# Designing a minibinder against Pcc1

The target is the transcription factor Pcc1 from a Candidatus Woesearchaeota archaeon, or possibly one domain of it.

Target sequence: MNYELDLKVFGDSKKLFECFQPEILKGDRAAVDLKQKDKYLLLKIKAKDSIALRAMMNSISKLLTVYEKIGKIS

The starting design is a 92-residue minibinder: MLDLEEFLKDKVIKKLHKEAIDKFGDVFEGLSSEELKERAKDILKNLSISELKFIGRTFYLKHGGKVKSPEEFEELFAIGLFGFVFEVIKDQ

Folding the sequences together gives this model.
């Protein structure tokens, strides 16, 4: 089965794009494409099966947690 | 000005990660609880190379994104890394 998901991350879309662009790469069974919008970063996720989808979503979620924590450092 | 991405290569990040683990005791000496110190050390040791690079990039972009010297990068990377670990512990 094929899966497709759009995730909107509201915030400073330029900084979000610069942070995520080097980390999110196409793999054999999943890929993420980044679109910088005015008010959010759009992550367009595609996966060939549910295992690949789960792995990609786990990776993205971990990076978002890092981004949030770094934002709290004074 | 140096390119930030040259400092985020695997070899550099792996070296800095090991150095941060070695410095852990001195940095986290101020924590009042041995349980907190052990949790902080565990968090630091279990970060993947991908997470370490993302931490470094995100922290540096927060501070303007240009590296002035290798020494500046190493210092600010350590600040960002330990700052991240402190924020994780604070939320637990």
């Amino acid at each position: 089965m094929n899966y497709e998901l759009d995730l909107k991350v509201f915030g400073d879309s330029k900084k979000l794009f610069e942070c995520f662009q080097p980390e999110i790469l196409k793999g054999d069974r999943a890929a993420v494409d980044l679109k910088q919008k005015d008010k959010y970063l759009l992550l367009k996720i595609k996966a060939k099966d549910s295992i690949a989808l789960r792995a990609m979503m786990n990776s993205i979620s971990k990076l978002l947690t890092v981004y949030e924590k770094i934002g709290k450092i004074s | 000005m140096l390119d930030l991405e040259e400092f985020l290569k695997d070899k550099v990040i792996k070296k800095l990660h090991k150095e941060a683990i070695d410095k852990f005791g001195d940095v986290f000496e101020g924590l009042s609880s041995e349980e907190l110190k052990e949790r902080a050390k565990d968090i630091l040791k279990n970060l993947s190379i991908s997470e370490l690079k993302f931490i470094g990039r995100t922290f540096y972009l927060k501070h303007g994104g240009k590296v002035k010297s290798p020494e500046e990068f190493e210092e600010l990377f350590a600040i960002g890394l330990f700052g991240f670990v402190f924020e994780v512990i604070k939320d637990q």

The site on the target is mostly helical. C19, F20, L63, V66, Y67, I70 and I73 form a hydrophobic patch, bordered by the charged residues K15, E18, E23, K69 and K72. The binder meets it with helices 4 and 5. All structures and binding outcomes here come from computation, not measurement.

## Round 1: G83V

Binder G83, in helix 5, only grazes target I73. Replacing it with valine is predicted to destabilize the complex, so the starting design remains the incumbent. The variant cannot be placed reliably on the target, but a branched side chain may need more room than this position offers.

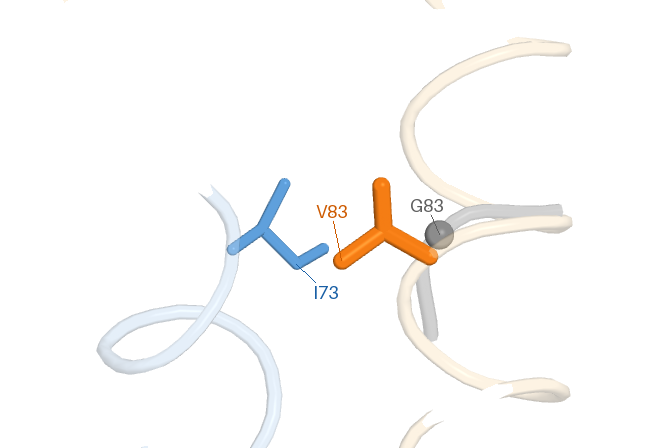
G83V near target I73, overlaid on the earlier pose, with the old residue gray, the new one orange and the target blue. Each close-up shows one of several predicted models, with close polar atoms joined by dashes; the description keeps to bonds found in a majority of the models.

## Round 2: M1N and E87Q

Binder M1 lies in a loop without lasting target contact, while E87 in helix 5 rests against target K69 and K72. Predicted binding is about unchanged, and neither mutation is kept. N1 stays free of the target and Q87 touches the same lysines, suggesting that position 87 can do without a negative charge.

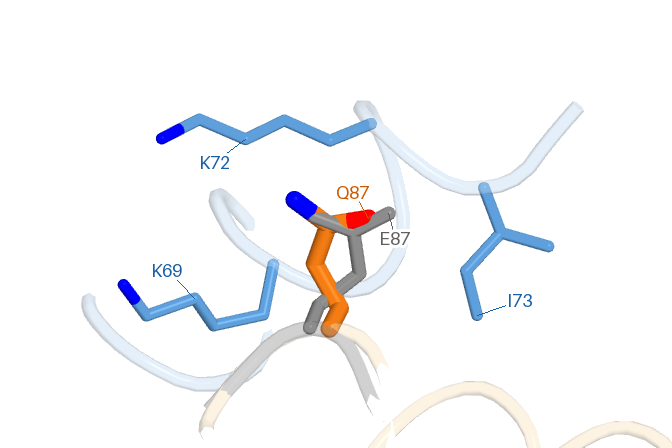
E87Q beside target K69, K72 and I73.

## Round 3: F54P and T58F

In binder helix 4, F54 contacts target C19, F20, E23, L63, V66 and Y67, and T58 meets target C19, Y67 and I70. The pair is predicted to diminish binding and is dropped. No trustworthy pose emerges. Proline could distort the helix while removing a large hydrophobic side chain, and phenylalanine could crowd position 58.

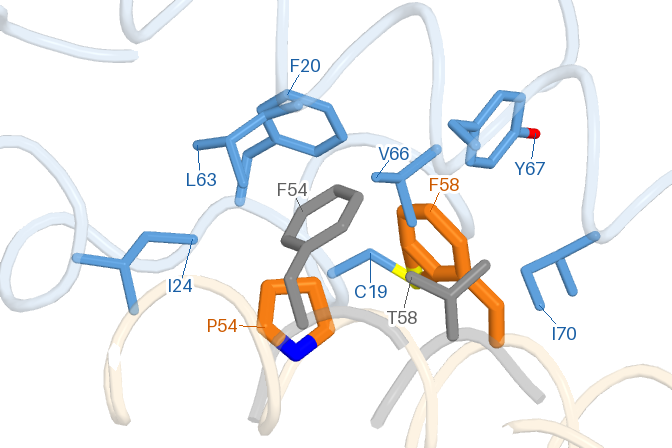
F54P and T58F among target C19, F20, L63, V66, Y67 and I70.

## Round 4: T58A and F59Y

Binder T58 sits against target C19, Y67 and I70, and its neighbor F59 covers target I70 and I73. Together these mutations are predicted to stabilize the complex greatly, and the variant becomes the incumbent.

A58 touches only target I70, while Y59 keeps the old ring's partners. Alanine favors helices and may let the surfaces settle closer, and tyrosine adds a hydroxyl that may suit the edge of the patch. Their contributions cannot be separated.

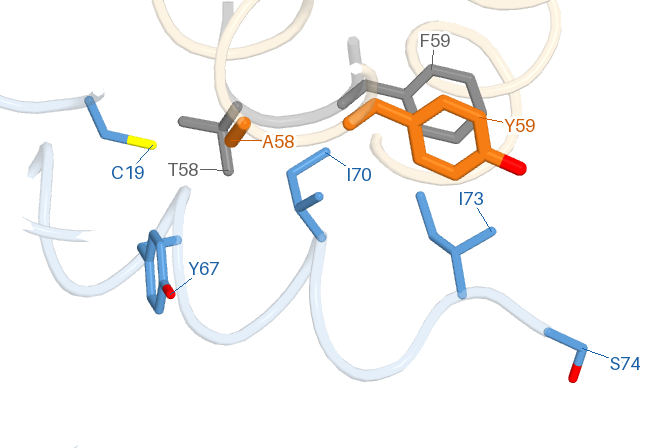
T58A and F59Y with target C19, Y67, I70, I73 and S74.

## Round 5: E87L

Binder E87 lies along target K69 and K72. Leucine here is predicted to diminish binding sharply, so glutamate stays. The variant's placement is too uncertain for contacts to be read. Since glutamine is tolerated in round 2, the likely problem is a loss of polarity beside the lysines, or leucine's branched shape.

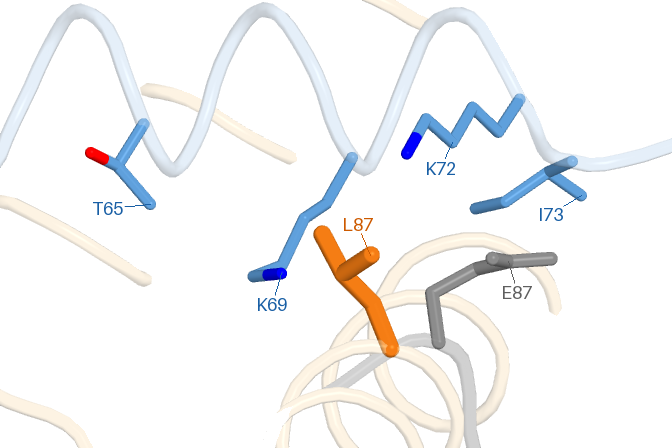
E87L overlaid on the earlier pose, with target T65, K69, K72 and I73.

## Round 6: I55Y and Y59W

On binder helix 4, I55 touches target V66, and Y59 spans target I70 and I73. The larger rings are predicted to destabilize the complex, and the incumbent stands.

Y55 reaches target L63 as well as V66, but W59 loses target I73. Binder K53 gains a salt bridge to target E23, while binder F54 loses target E23 and V66. The added bulk probably shifts the helix on the patch.

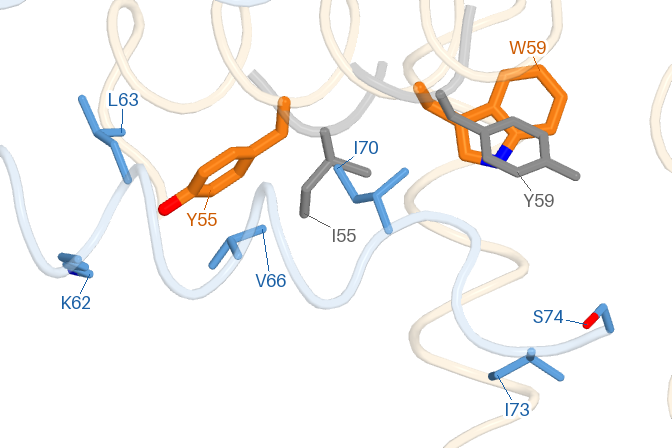
I55Y and Y59W facing target L63, V66, I70 and I73.

## Round 7: F54L and G83A

Binder F54 occupies the hydrophobic patch, whereas G83 just brushes target I73. This combination is predicted to diminish binding and is set aside. L54 loses target C19 and E23, A83 presses on target I73, and binder K62 loses a hydrogen bond to the backbone of target G71. Either reduced packing at 54 or crowding at 83 could be responsible.

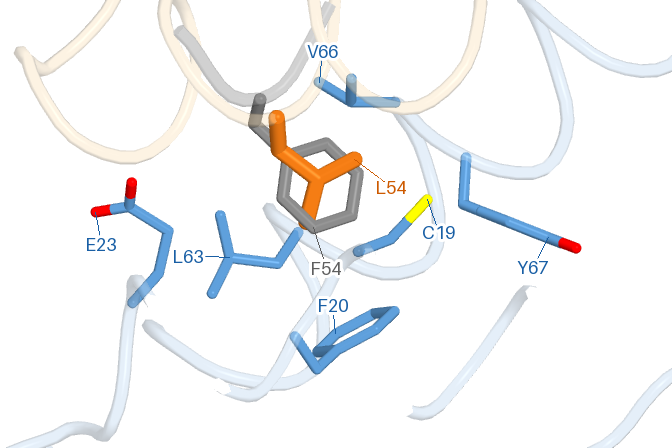
F54L surrounded by target C19, F20, E23, L63, V66 and Y67.

## Round 8: I79E

Binder I79, in helix 5, has no persistent contact with the target. Glutamate is predicted to boost binding and joins the incumbent. E79 has no persistent contact either, so the contacts do not explain the gain. Longer-range attraction to the target's lysines is one possibility.

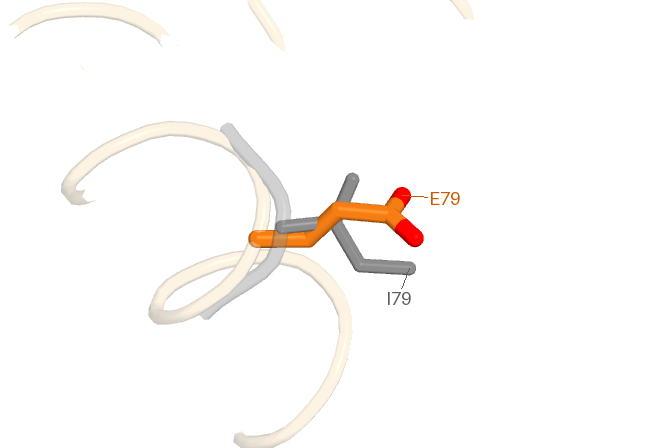
I79E, with no target residue near enough to draw.

## Round 9: R57K and G83S

Binder R57, in helix 4, lies against target E18, C19 and P22 and forms a salt bridge with E23. Binder G83 skims target I73. The mutations are predicted to destabilize the complex severely, and both are discarded.

K57 hydrogen-bonds to the backbone of target E18 but loses P22 and the salt bridge. S83 contacts target I73, and binder K62 again loses its bond to target G71. Lysine's shorter reach and the added bulk at 83 may both contribute.

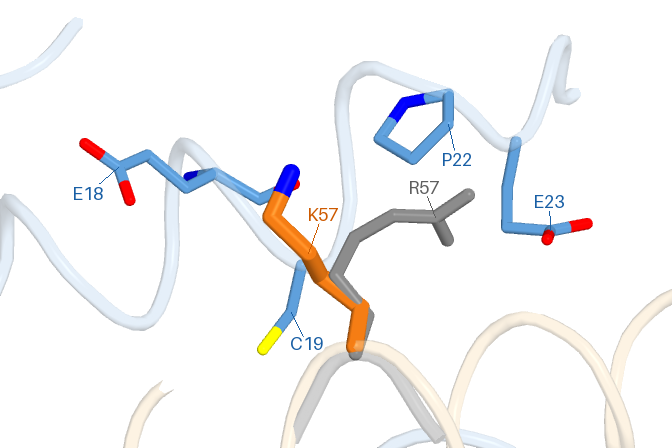
R57K near target E18, C19, P22 and E23.

## Round 10: V12I and F54L

Binder V12, in helix 2, is off the interface, while F54 contacts target C19, F20, L63, V66 and Y67. The complex is predicted to be about as stable as before, so the incumbent is retained.

I12 stays off the interface. L54 loses target Y67, perhaps offset by new contacts from binder E51 to target V66 and binder I55 to target I70. This tolerance of leucine points toward G83A as the liability in round 7.

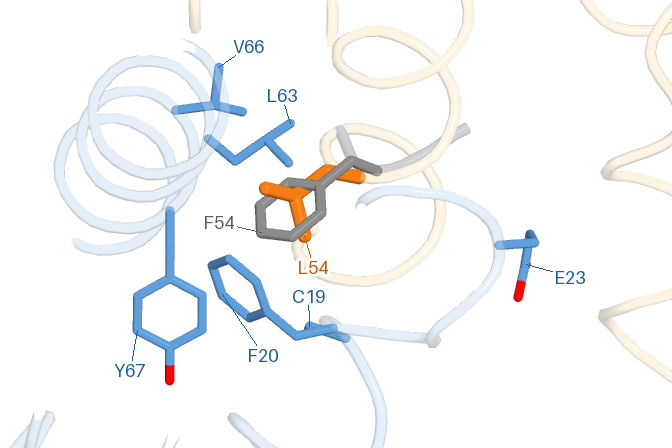
F54L against target C19, F20, E23, L63, V66 and Y67.

## Round 11: G83Q and E87L

Binder G83 hardly reaches target I73, and E87 meets target K69 and K72. Changing both is predicted to diminish binding greatly, and neither carries forward. Q83 and L87 both touch target I73, with L87 keeping K69 but losing K72. E87L alone is already costly, so the effect of G83Q is unclear.

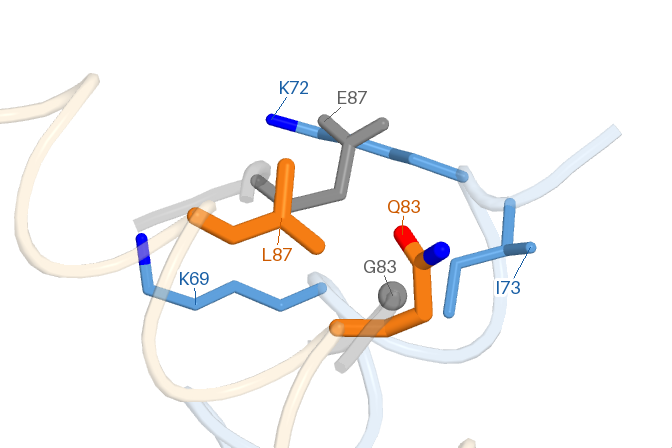
E87L and G83Q beside target K69, K72 and I73.

## Round 12: F54L and L61E

Binder F54 sits in the hydrophobic patch, and L61, further along helix 4, touches target K15 and E18. Predicted binding holds roughly level, leaving the incumbent in place. L54 again gives up target Y67. E61 keeps contact with target K15 but lies near the like-charged E18, so attraction and repulsion may roughly cancel.

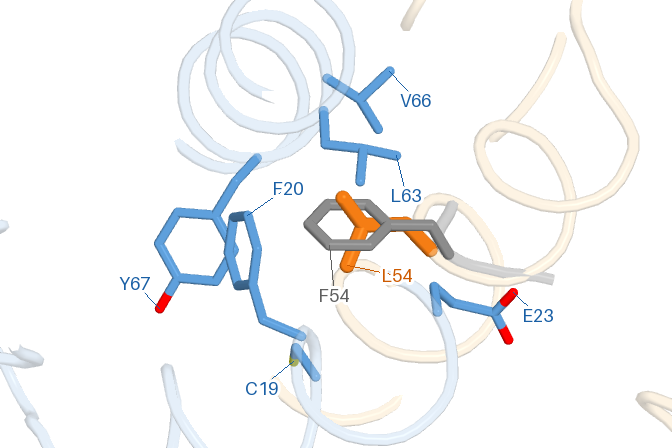
F54L with target C19, F20, E23, L63, V66 and Y67.

## Round 13: V88A and D91W

Near the end of binder helix 5, V88 leans on target K69 and D91 forms a salt bridge with it. The pair is predicted to destabilize the complex strongly and is rejected. A88 still touches the lysine, but W91 finds no lasting partner. The lost salt bridge is a plausible cause, though the smaller side chain at 88 may add to it.

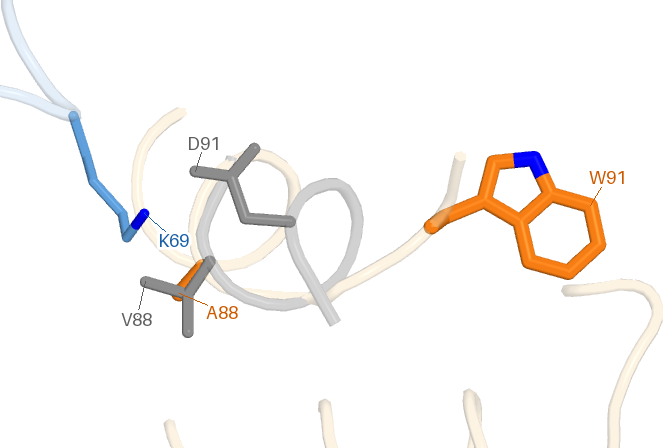
D91W and V88A near target K69, with the old binder overlaid on the new pose.

## Round 14: L61D and E87Q

Binder L61 contacts target K15 and E18, and E87 contacts target K69 and K72. These mutations are predicted to diminish binding steeply, so the incumbent stays.

Q87 keeps both lysines. D61 loses target K15 while sitting close to E18, and binder R57 loses its salt bridge to target E23. Given round 2, suspicion falls on aspartate. It is shorter and less suited to helices than glutamate, and may incur repulsion without a compensating contact.

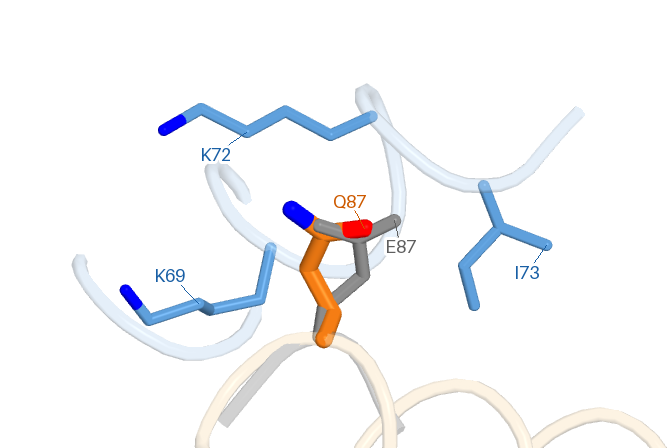
E87Q alongside target K69, K72 and I73.

## Round 15: F54M and E87Q

Binder F54 nestles among target C19, F20, L63, V66 and Y67, while E87 adjoins target K69 and K72. This pair is predicted to boost binding, and both mutations enter the incumbent.

M54 and Q87 retain those partners. Binder E5, E51 and I55 gain contacts with target P22, V66 and I70, respectively, although binder L61 leaves target E18, and binder K62 and F84 leave target I70. Flexible methionine may fit the patch more closely, but it is not tested alone.

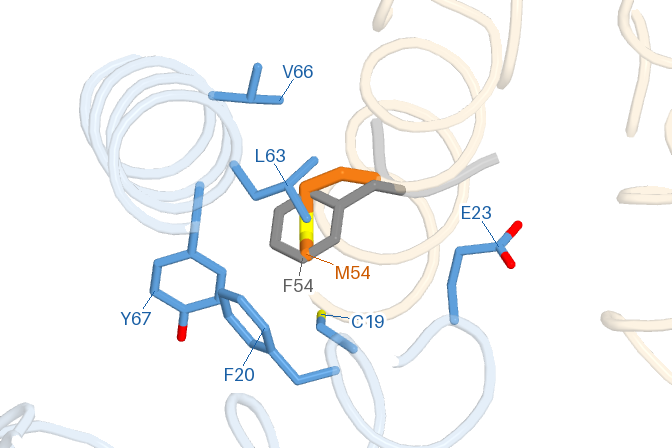
F54M amid target C19, F20, E23, L63, V66 and Y67.

## Round 16: K11E and L36E

Binder K11 in helix 2 and L36 in helix 3 make no sustained target contact. The mutations leave predicted binding essentially unchanged and are not adopted. Neither glutamate engages the target, suggesting that extra negative charge is not enough by itself.

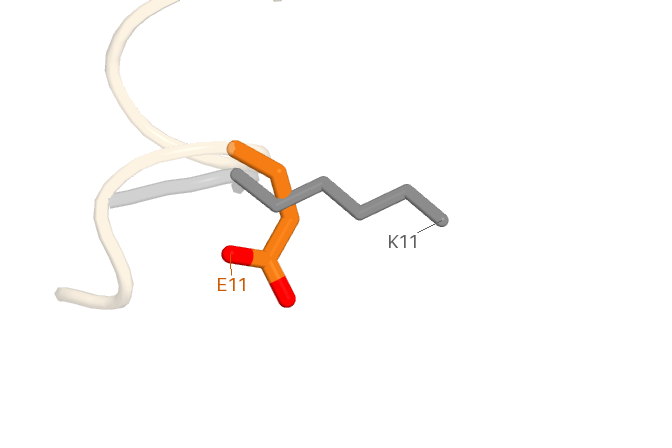
K11E, with no target residue close enough to show.

## Round 17: M1N

M1, in the binder's opening loop, has no regular partner on the target. Asparagine is predicted neither to stabilize nor to destabilize the complex appreciably, and methionine stays. N1 also lacks a partner, which probably explains the neutral result.

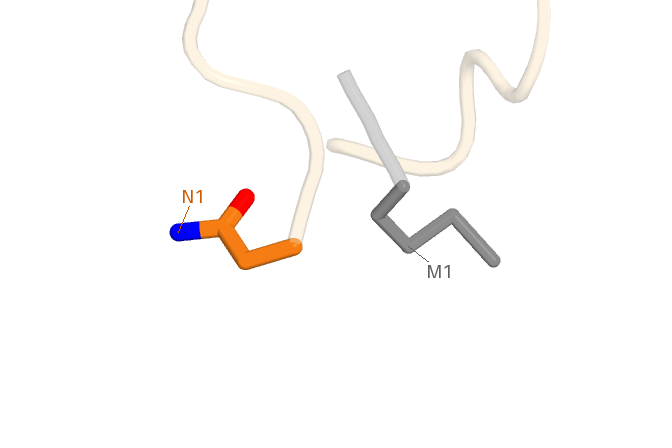
M1N, with the old binder overlaid on the new pose and no target residue within drawing range.

## The final design

The best design is the incumbent from round 15, carrying F54M, T58A, F59Y, I79E and E87Q. Together they are predicted to boost binding greatly over the start, and the interface is modeled with confidence.

Final sequence: MLDLEEFLKDKVIKKLHKEAIDKFGDVFEGLSSEELKERAKDILKNLSISELKMIGRAYYLKHGGKVKSPEEFEELFAEGLFGFVFQVIKDQ

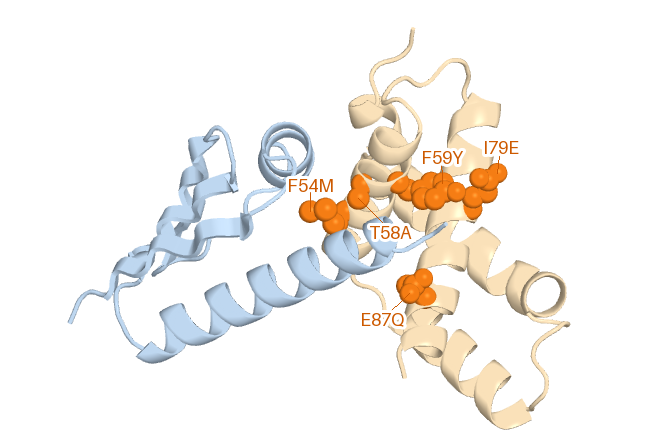
The final complex, with the target pale blue, the binder pale orange and the mutated side chains as orange spheres.

## What Pcc1 wants from a binder

The predictions favor hydrophobic side chains of measured size along binder helix 4. Methionine at 54 covers target C19, F20, L63, V66 and Y67, with phenylalanine and leucine also workable. I55, a small A58 and an aromatic Y59 extend the packing over target V66, I70 and I73. At the edges, binder R57 reaches target E23, L61 meets target K15, and binder K62 hydrogen-bonds to the target backbone at G71 and I73.

On binder helix 5, the predictions favor F84 and V88 against target K69, a polar glutamine or glutamate at 87, and D91 in salt bridges with target K69 and K72. They also prefer glycine at 83 and, outside the direct interface, glutamate at 79.

The clearest things to avoid are leucine at 87 and valine at 83, each predicted to diminish binding alone. Other side chains at 83, along with F54P, I55Y, R57K, T58F, Y59W, L61D, V88A and D91W, are disfavored only as members of pairs, so their individual costs remain uncertain.